The target is a type II toxin-antitoxin system death-on-curing family toxin from Candidatus Aenigmatarchaeota archaeon.

Target sequence: MKIEYPSVDDIINANKKAVELLRATKAEKHEILAPKYKIEEIIEKAKGCEGSIKKKAAFLLVEINRKHLFASANKRTSFLVSADFLLANEGKIPLKRKEDVKFLIEIREGKRDLEEVIRWLDG

Starting nanobody binder, numbered sequentially along the chain: QVQLQESGGGLVQSGGSLRLSCAASRNGLRLVWVGWYRQAPGNQRELVASIFPDGETDYVDSVKGRFTISRDIAENTVYLQMNSLNPEDTAVYYCKGVRYGFGKTTEYWGKGTQVTVSS

The two are predicted to dock like this:
Amino acid sequence: MKIEYPSVDDIINANKKAVELLRATKAEKHEILAPKYKIEEIIEKAKGCEGSIKKKAAFLLVEINRKHLFASANKRTSFLVSADFLLANEGKIPLKRKEDVKFLIEIREGKRDLEEVIRWLDG
Amino acid sequence: QVQLQESGGGLVQSGGSLRLSCAASRNGLRLVWVGWYRQAPGNQRELVASIFPDGETDYVDSVKGRFTISRDIAENTVYLQMNSLNPEDTAVYYCKGVRYGFGKTTEYWGKGTQVTVSS
């Protein structure tokens, strides 16, 4: 079965939506900080990653969360890209509650390993 | 077709509380990105609170500390808890859901529920 991966434009558009949709505050701005090839590298590494769909989703989440590709909303963007990847390949979105936001912050702070992220995406 | 249903509106005295609910009216629609809007007579519809797929929430300043948006994943329902209501909160409250995917965003609106706050 062929795995559907995000394009560079899919990741950029996810950041735009993370910044702009349903925002009551307007302090954030959609702005790309990283060169396009850095985004391409993340996608190619996900393609080369051996393992489950969940492992690949966790990889995308962690890389986008930590790499500071955008001026703002990197945490939200990382979740949206990983969720969209899971939807496209497993037909499920891993919905999260307000209290789960702390986990995304801990990923950026280096406090979570990939296995923890895989389990967090699972439920 | 309408895929969202609001409930929980009504008449309440100033200082009182109400809890609004937003649920999918049809099977299969997951409440992923949800915003509560309100529209008072003579005004434009305004965003009040939102909850995002990752669980983050956002509020307009006029309701911070009084309103709380939350999600019940098992029941596929989003709530707006409204405390310390005042007459200026009187409006029709609408739930808006957004579904994101591959270059396409689909929006769904509820029909609205009236909230009336008497002095």
């Amino acid at each position: 079965m062929k795995i559907e991966y995000p394009s560079v434009d899919d990741i950029i558009n996810a950041n735009k939506k993370a910044v702009e949709l349903l925002r009551a505050t307007k302090a954030e701005k959609h702005e790309i900080l990283a060169p396009k090839y850095k985004i391409e590298e993340i996608i190619e590494k996900a393609k080369g990653c051996e393992g489950s769909i969940k492992k690949k989703a966790a990889f995308l989440l962690v890389e986008i969360n930590r790499k500071h590709l955008f001026a703002s909303a990197n945490k939200r963007t990382s979740f949206l890209v990983s969720a969209d990847f899971l939807l496209a390949n497993e037909g499920k979105i891993p919905l999260k509650r307000k209290e789960d936001v702390k986990f995304l912050i801990e990923i950026r702070e280096g406090k979570r390993d990939l296995e923890e992220v895989i389990r967090w995406l699972d439920g | 077709q309408v895929q969202l249903q609001e409930s929980g509106g009504g008449l309440v005295q100033s200082g009182g509380s109400l809890r609004l609910s937003c649920a999918a009216s049809r099977n299969g629609l997951r409440l992923v990105w949800v915003g509560w809007y309100r529209q008072a007579p003579g005004n434009q519809r305004e965003l009040v609170a939102s909850i995002f797929p990752d669980g983050e929430t956002d509020y307009v300043d006029s309701v911070k500390g009084r309103f709380t948006i939350s999600r019940d994943i098992a029941e596929n329902t989003v709530y707006l808890q409204m405390n310390s209501l005042n007459p200026e909160d009187t409006a029709v409250y609408y739930c808006k859901g957004v579904r994101y995917g591959f270059g396409k965003t689909t929006e769904y609106w509820g029909k609205g529920t009236q909230v009336t706050v008497s002095s």

All structures and outcomes here are computed rather than measured, with each effect drawn from comparing predicted interfaces.

## Round 1: F52H+D58N

In terms of predicted binding, F52H+D58N is a large step backward from the template, the best design so far. In the binder's CDR2 loop, Phe52 rests against target Arg23, while Asp58 forms a salt bridge with that arginine and hydrogen bonds with Ala24 and Thr25. The variant has no reliable pose, and either the smaller ring or the lost charge could be responsible.

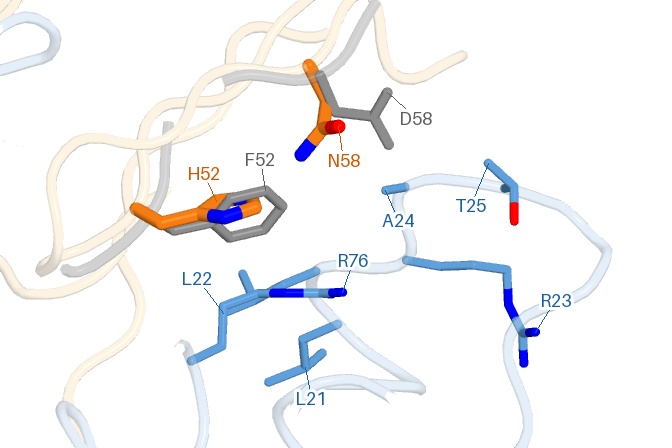
F52H+D58N near target Arg23, Ala24 and Thr25, with old side chains gray, new ones orange and target residues blue. Dashes in these pictures mark polar contacts in a single prediction; the text counts only contacts that most of the models share.

## Round 2: F52I+F102Y

If you make F52I+F102Y, predicted binding drops sharply. One mutation removes the ring beside target Arg23. The other adds a hydroxyl to CDR3's Phe102, which lies against target Asp84 and Ala88. The variant cannot be placed confidently, and the two effects cannot be separated.

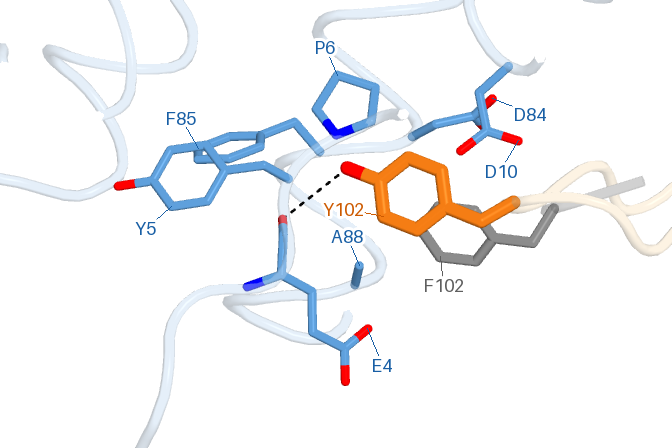
F102Y near target Pro6, Asp84 and Ala88.

## Round 3: F52Y+Y59F

The prediction is that F52Y+Y59F greatly weakens binding. CDR2 gains a hydroxyl beside target Arg23 and loses one from Tyr59, which only grazes target Ala24 and Thr25. Position 52 is the likelier culprit given its closer contact, but no dependable pose emerges to confirm this.

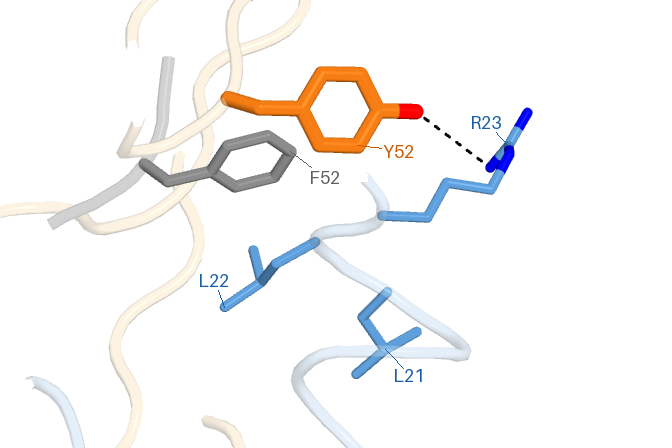
F52Y beside target Leu21, Leu22 and Arg23.

## Round 4: F52N

Relative to the template, F52N greatly weakens the modelled association and leaves the pose uncertain. Here the binder's Phe52 changes alone. A small polar amide probably cannot replace the broad, nonpolar face that the ring offers target Arg23.

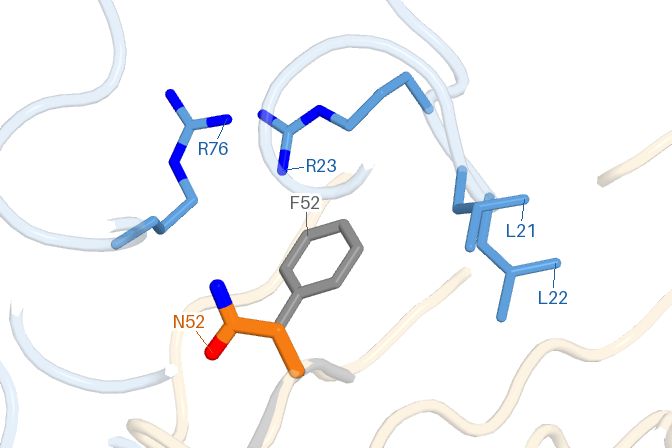
F52N overlaid on the template's pose, near target Leu22, Arg23 and Arg76.

## Round 5: G55N

For predicted binding, G55N is a major setback. Gly55 in CDR2 skims target Lys96, Arg97, Lys98 and Val101, and the variant finds no convincing placement. The loop may need glycine's small size or the unusual backbone angles it allows.

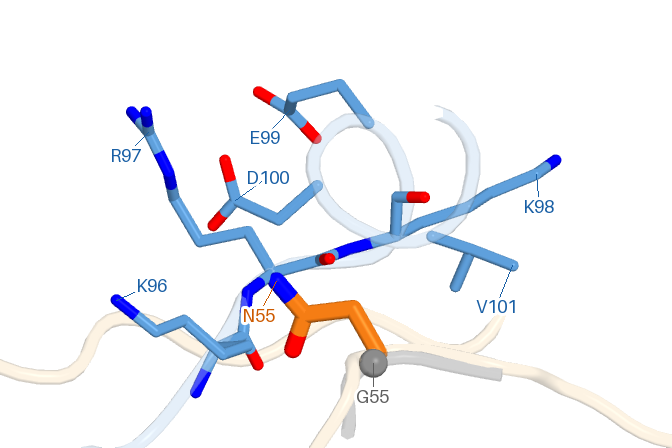
G55N overlaid on the template's pose, near target Lys96 through Val101.

## Round 6: G55D

Make G55D instead, and expected binding falls steeply, again without a trustworthy pose. An acid looks like a natural partner for target Lys96, Arg97 and Lys98. Since neutral and charged replacements both fare badly, space or loop shape probably matters more here than charge.

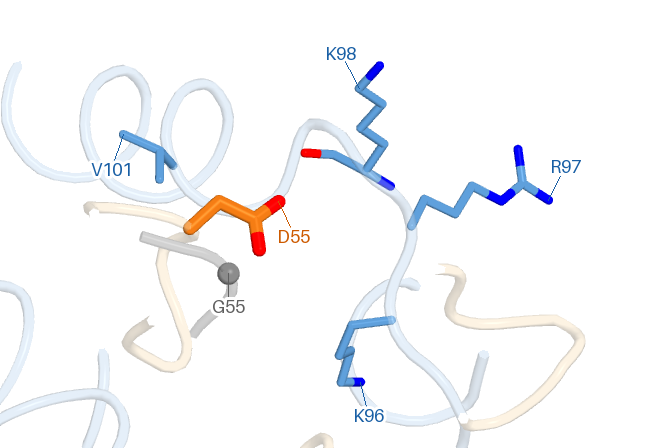
G55D near target Lys96, Arg97 and Lys98.

## Round 7: G101R

G101R is predicted to strengthen binding greatly. Gly101 in CDR3 hardly reaches target Asp84, whereas arginine extends to lie against Ala88. The long side chain adds contact with a target helix, and its positive charge plausibly suits the nearby acid. G101R joins the template.

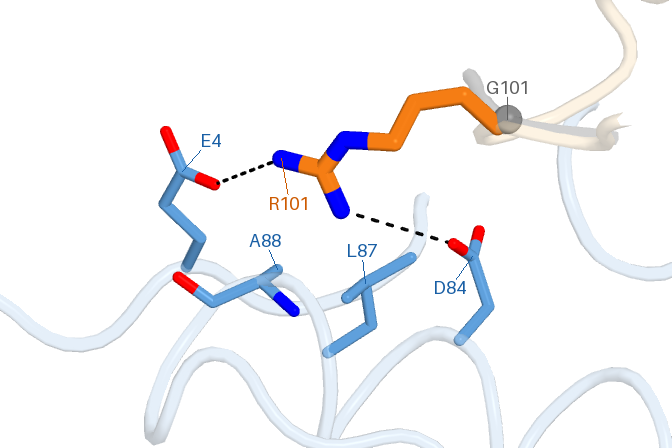
G101R near target Asp84, Leu87 and Ala88.

## Round 8: Y100R

Compared with the new template, Y100R severely weakens the predicted association. The binder's Tyr100 spans target Ala14, Lys17, Leu80 and Asp84, while the variant has no reliable pose. Arginine could in principle pair with Asp84, but it gives up the aromatic ring and may repel Lys17.

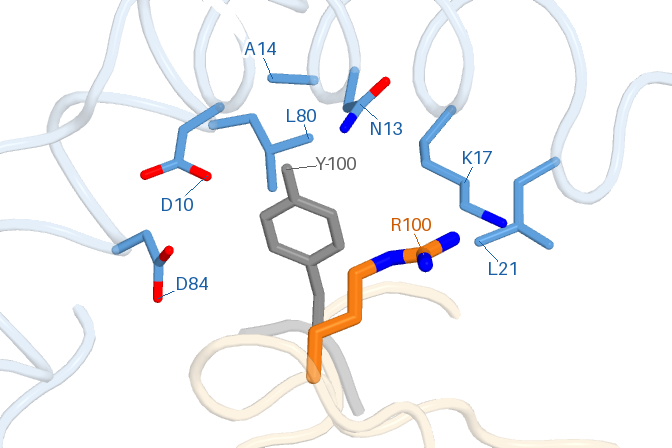
Y100R overlaid on the template's pose, near target Ala14, Lys17, Leu80 and Asp84.

## Round 9: P53F+D58A

In terms of modelled binding, P53F+D58A is a big loss. The binder's Phe53 still touches target Phe79 but lacks Pro53's backbone hydrogen bond to target Lys96. Binder Ala58 rests on target Thr25, without aspartate's salt bridge to Arg23 or hydrogen bond to Ala24. New contacts with target Leu21 apparently cannot offset the losses.

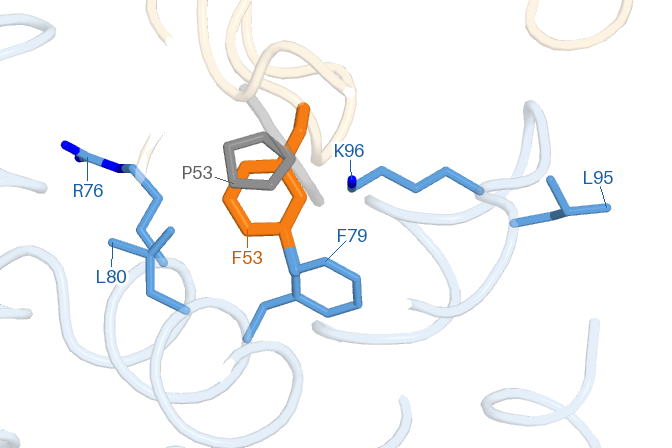
P53F near target Phe79, Leu80 and Lys96.

## Round 10: F52V+V98T

If you introduce F52V+V98T, computed binding goes far down and the pose becomes uncertain. Valine shortens the binder's reach toward target Arg23 and Arg76. Threonine puts a hydroxyl where CDR3's Val98 meets target Leu21 and Leu22. Either could spoil the packing.

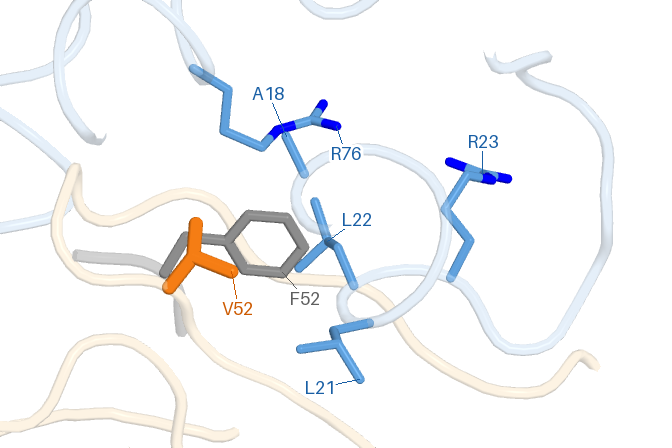
F52V near target Leu21, Arg23 and Arg76.

## Round 11: S50M+P53D

The expectation is that S50M+P53D weakens binding severely, and no clear pose emerges. Methionine cannot reproduce the hydrogen bond from binder Ser50 to the backbone of target Leu22. Aspartate removes Pro53's rigidity and brings a charge toward target Phe79, so both mutations are plausible causes.

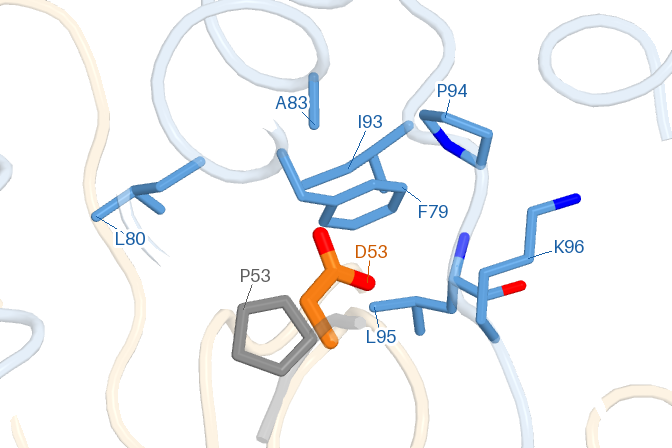
P53D overlaid on the template's pose, near target Phe79, Leu80 and Lys96.

## Round 12: V32W+Y100I

Relative to the template, V32W+Y100I weakens the computed association. In CDR1, Trp32 settles against target Leu80, which valine only brushed. Binder Ile100 keeps tyrosine's contacts with target Lys17 and Leu80 but loses Ala14 and Asp84. The binder's Trp33 also loses contacts, perhaps displaced by its larger neighbor.

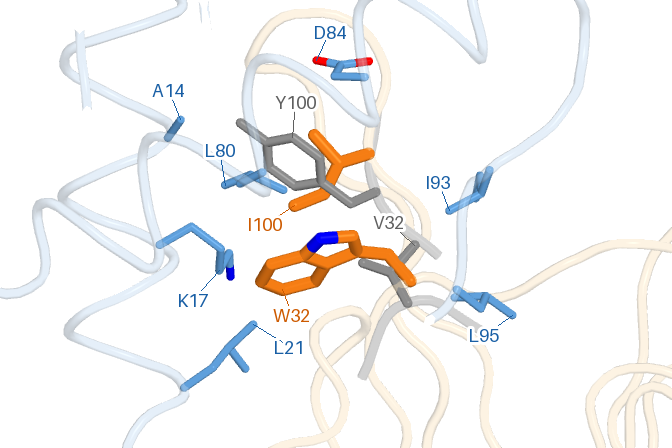
V32W+Y100I near target Ala14, Lys17, Leu80 and Asp84.

## Round 13: L31V

For predicted binding, L31V is neither a gain nor a loss. Both side chains at this CDR1 position only graze target Leu95, so there seems little to change in this pose. The template keeps Leu31.

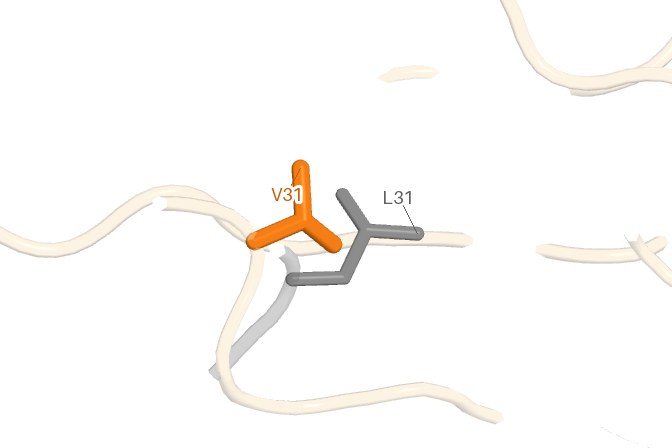
L31V, with no target residue close enough to be drawn.

## Round 14: D54T+T57I

Make D54T+T57I, and predicted binding goes up. In CDR2, Thr54 gives up aspartate's salt bridge to target Lys75, keeps contact with Phe79 and Leu104, and adds Arg76. An uncharged side chain may better suit those hydrophobic neighbors. Binder Ile57 loses threonine's contact with target Lys98 and finds no steady partner.

The pose also shifts: binder Leu31 now meets target Leu80, Ala83 and Asp84, while binder Trp33 leaves target Lys17, Leu22 and Leu80. Neither mutation can claim the gain alone, and both enter the template.

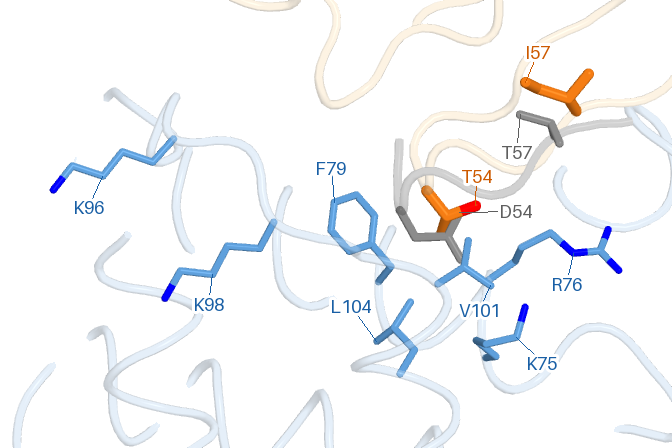
D54T+T57I near target Lys75, Arg76, Phe79, Lys98 and Leu104.

## Round 15: D58A+T105V

D58A+T105V is expected to weaken binding greatly. In CDR3, Val105 touches target Lys17 just as threonine did. Binder Ala58 loses aspartate's hydrogen bond to target Thr25 and merely brushes Leu22, making it the stronger suspect. The template's salt bridge from Arg101 to target Asp84 also disappears.

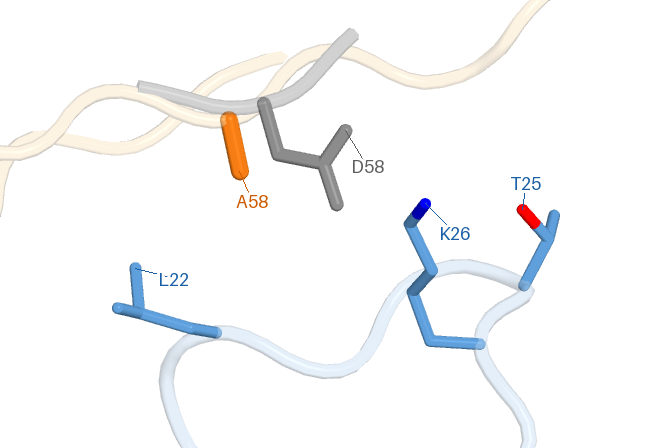
D58A near target Leu22, Thr25 and Lys26.

## Round 16: D58A

Against the same template, D58A alone greatly weakens the modelled association. Alanine still touches target Thr25, but its side chain cannot hydrogen bond. Binder Leu31 also loses target Leu80, Ala83 and Asp84, suggesting that the aspartate helps position the whole nanobody.

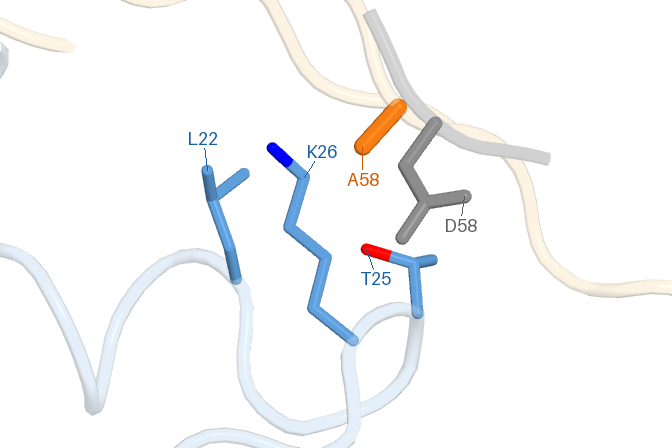
D58A as a single mutation, beside target Leu22, Thr25 and Lys26.

## Round 17: R101G

In terms of predicted binding, the reversion R101G is a large step backward. In the template, Arg101 pairs with target Asp84 and leans on Leu87, while glycine scarcely reaches Asp84. The pose shifts and binder Leu31 loses its hold on the same helix, which suggests that the arginine acts as an anchor.

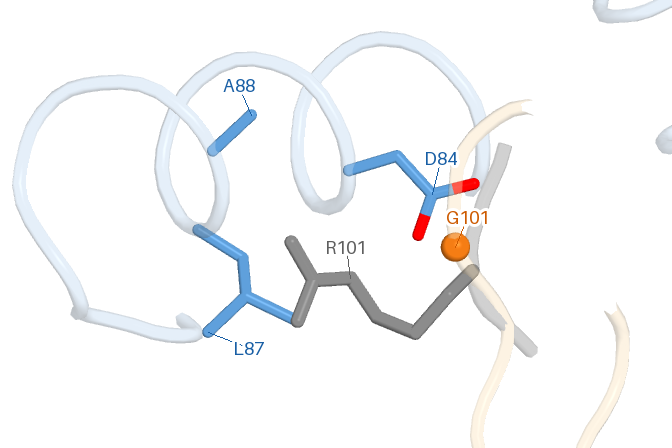
R101G near target Asp84, Leu87 and Ala88.

## Round 18: D58N

If you make D58N, computed binding falls sharply. Asparagine is about the size of aspartate, yet it loses the hydrogen bond to target Thr25 and only skims Leu22 and Arg23. Binder Leu31 again loses its helix contacts. Taken with D58A, this points to a need for the carboxylate itself.

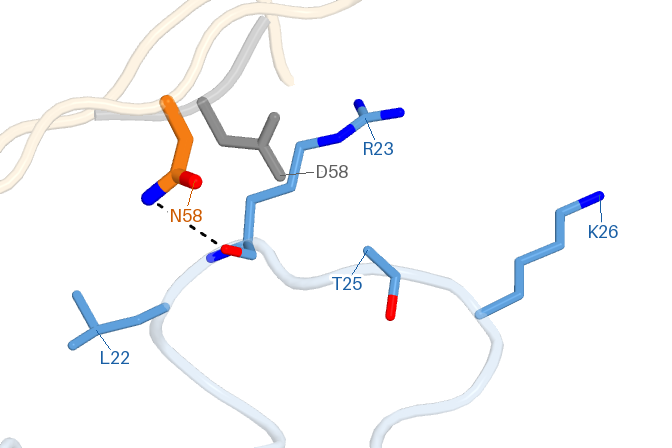
D58N near target Leu22, Arg23, Thr25 and Lys26.

## The final design

The best design comes from round 14 and carries D54T+T57I+G101R. It is predicted to bind far better than the start, with moderate confidence in the modelled interface.

Final sequence: QVQLQESGGGLVQSGGSLRLSCAASRNGLRLVWVGWYRQAPGNQRELVASIFPTGEIDYVDSVKGRFTISRDIAENTVYLQMNSLNPEDTAVYYCKGVRYRFGKTTEYWGKGTQVTVSS

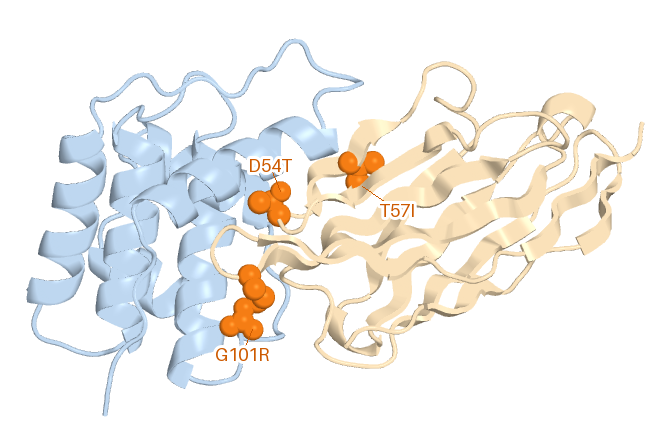
The final complex, with the target pale blue, the binder pale orange and the D54T+T57I+G101R side chains as orange spheres.

## What this target wants

In CDR3, the predictions favor arginine at binder position 101, pairing with target Asp84, between two aromatic rings. Binder Tyr100 covers target Ala14, Leu80 and Asp84, and binder Phe102, never changed alone, reaches target Pro6 and Ala88.

In CDR2, they favor Phe52, which ends up among target Ala18, Leu21, Leu22, Arg76 and Leu80, along with glycine at 55 and aspartate at 58 for the bond to target Thr25. Binder Pro53 and Thr54 offer compact, uncharged surfaces to target Phe79, though threonine is supported only together with Ile57. Binder Glu56 pairs with target Lys75 and Arg76, and CDR1's Leu31 covers target Leu80 and Ala83, but neither is tested in the final pose.

The predictions argue against replacing the binder's Phe52, putting asparagine or aspartate at 55, neutralizing Asp58 or removing Arg101. Positive charge also needs the right site: arginine is favored at 101 and strongly disfavored next door at 100.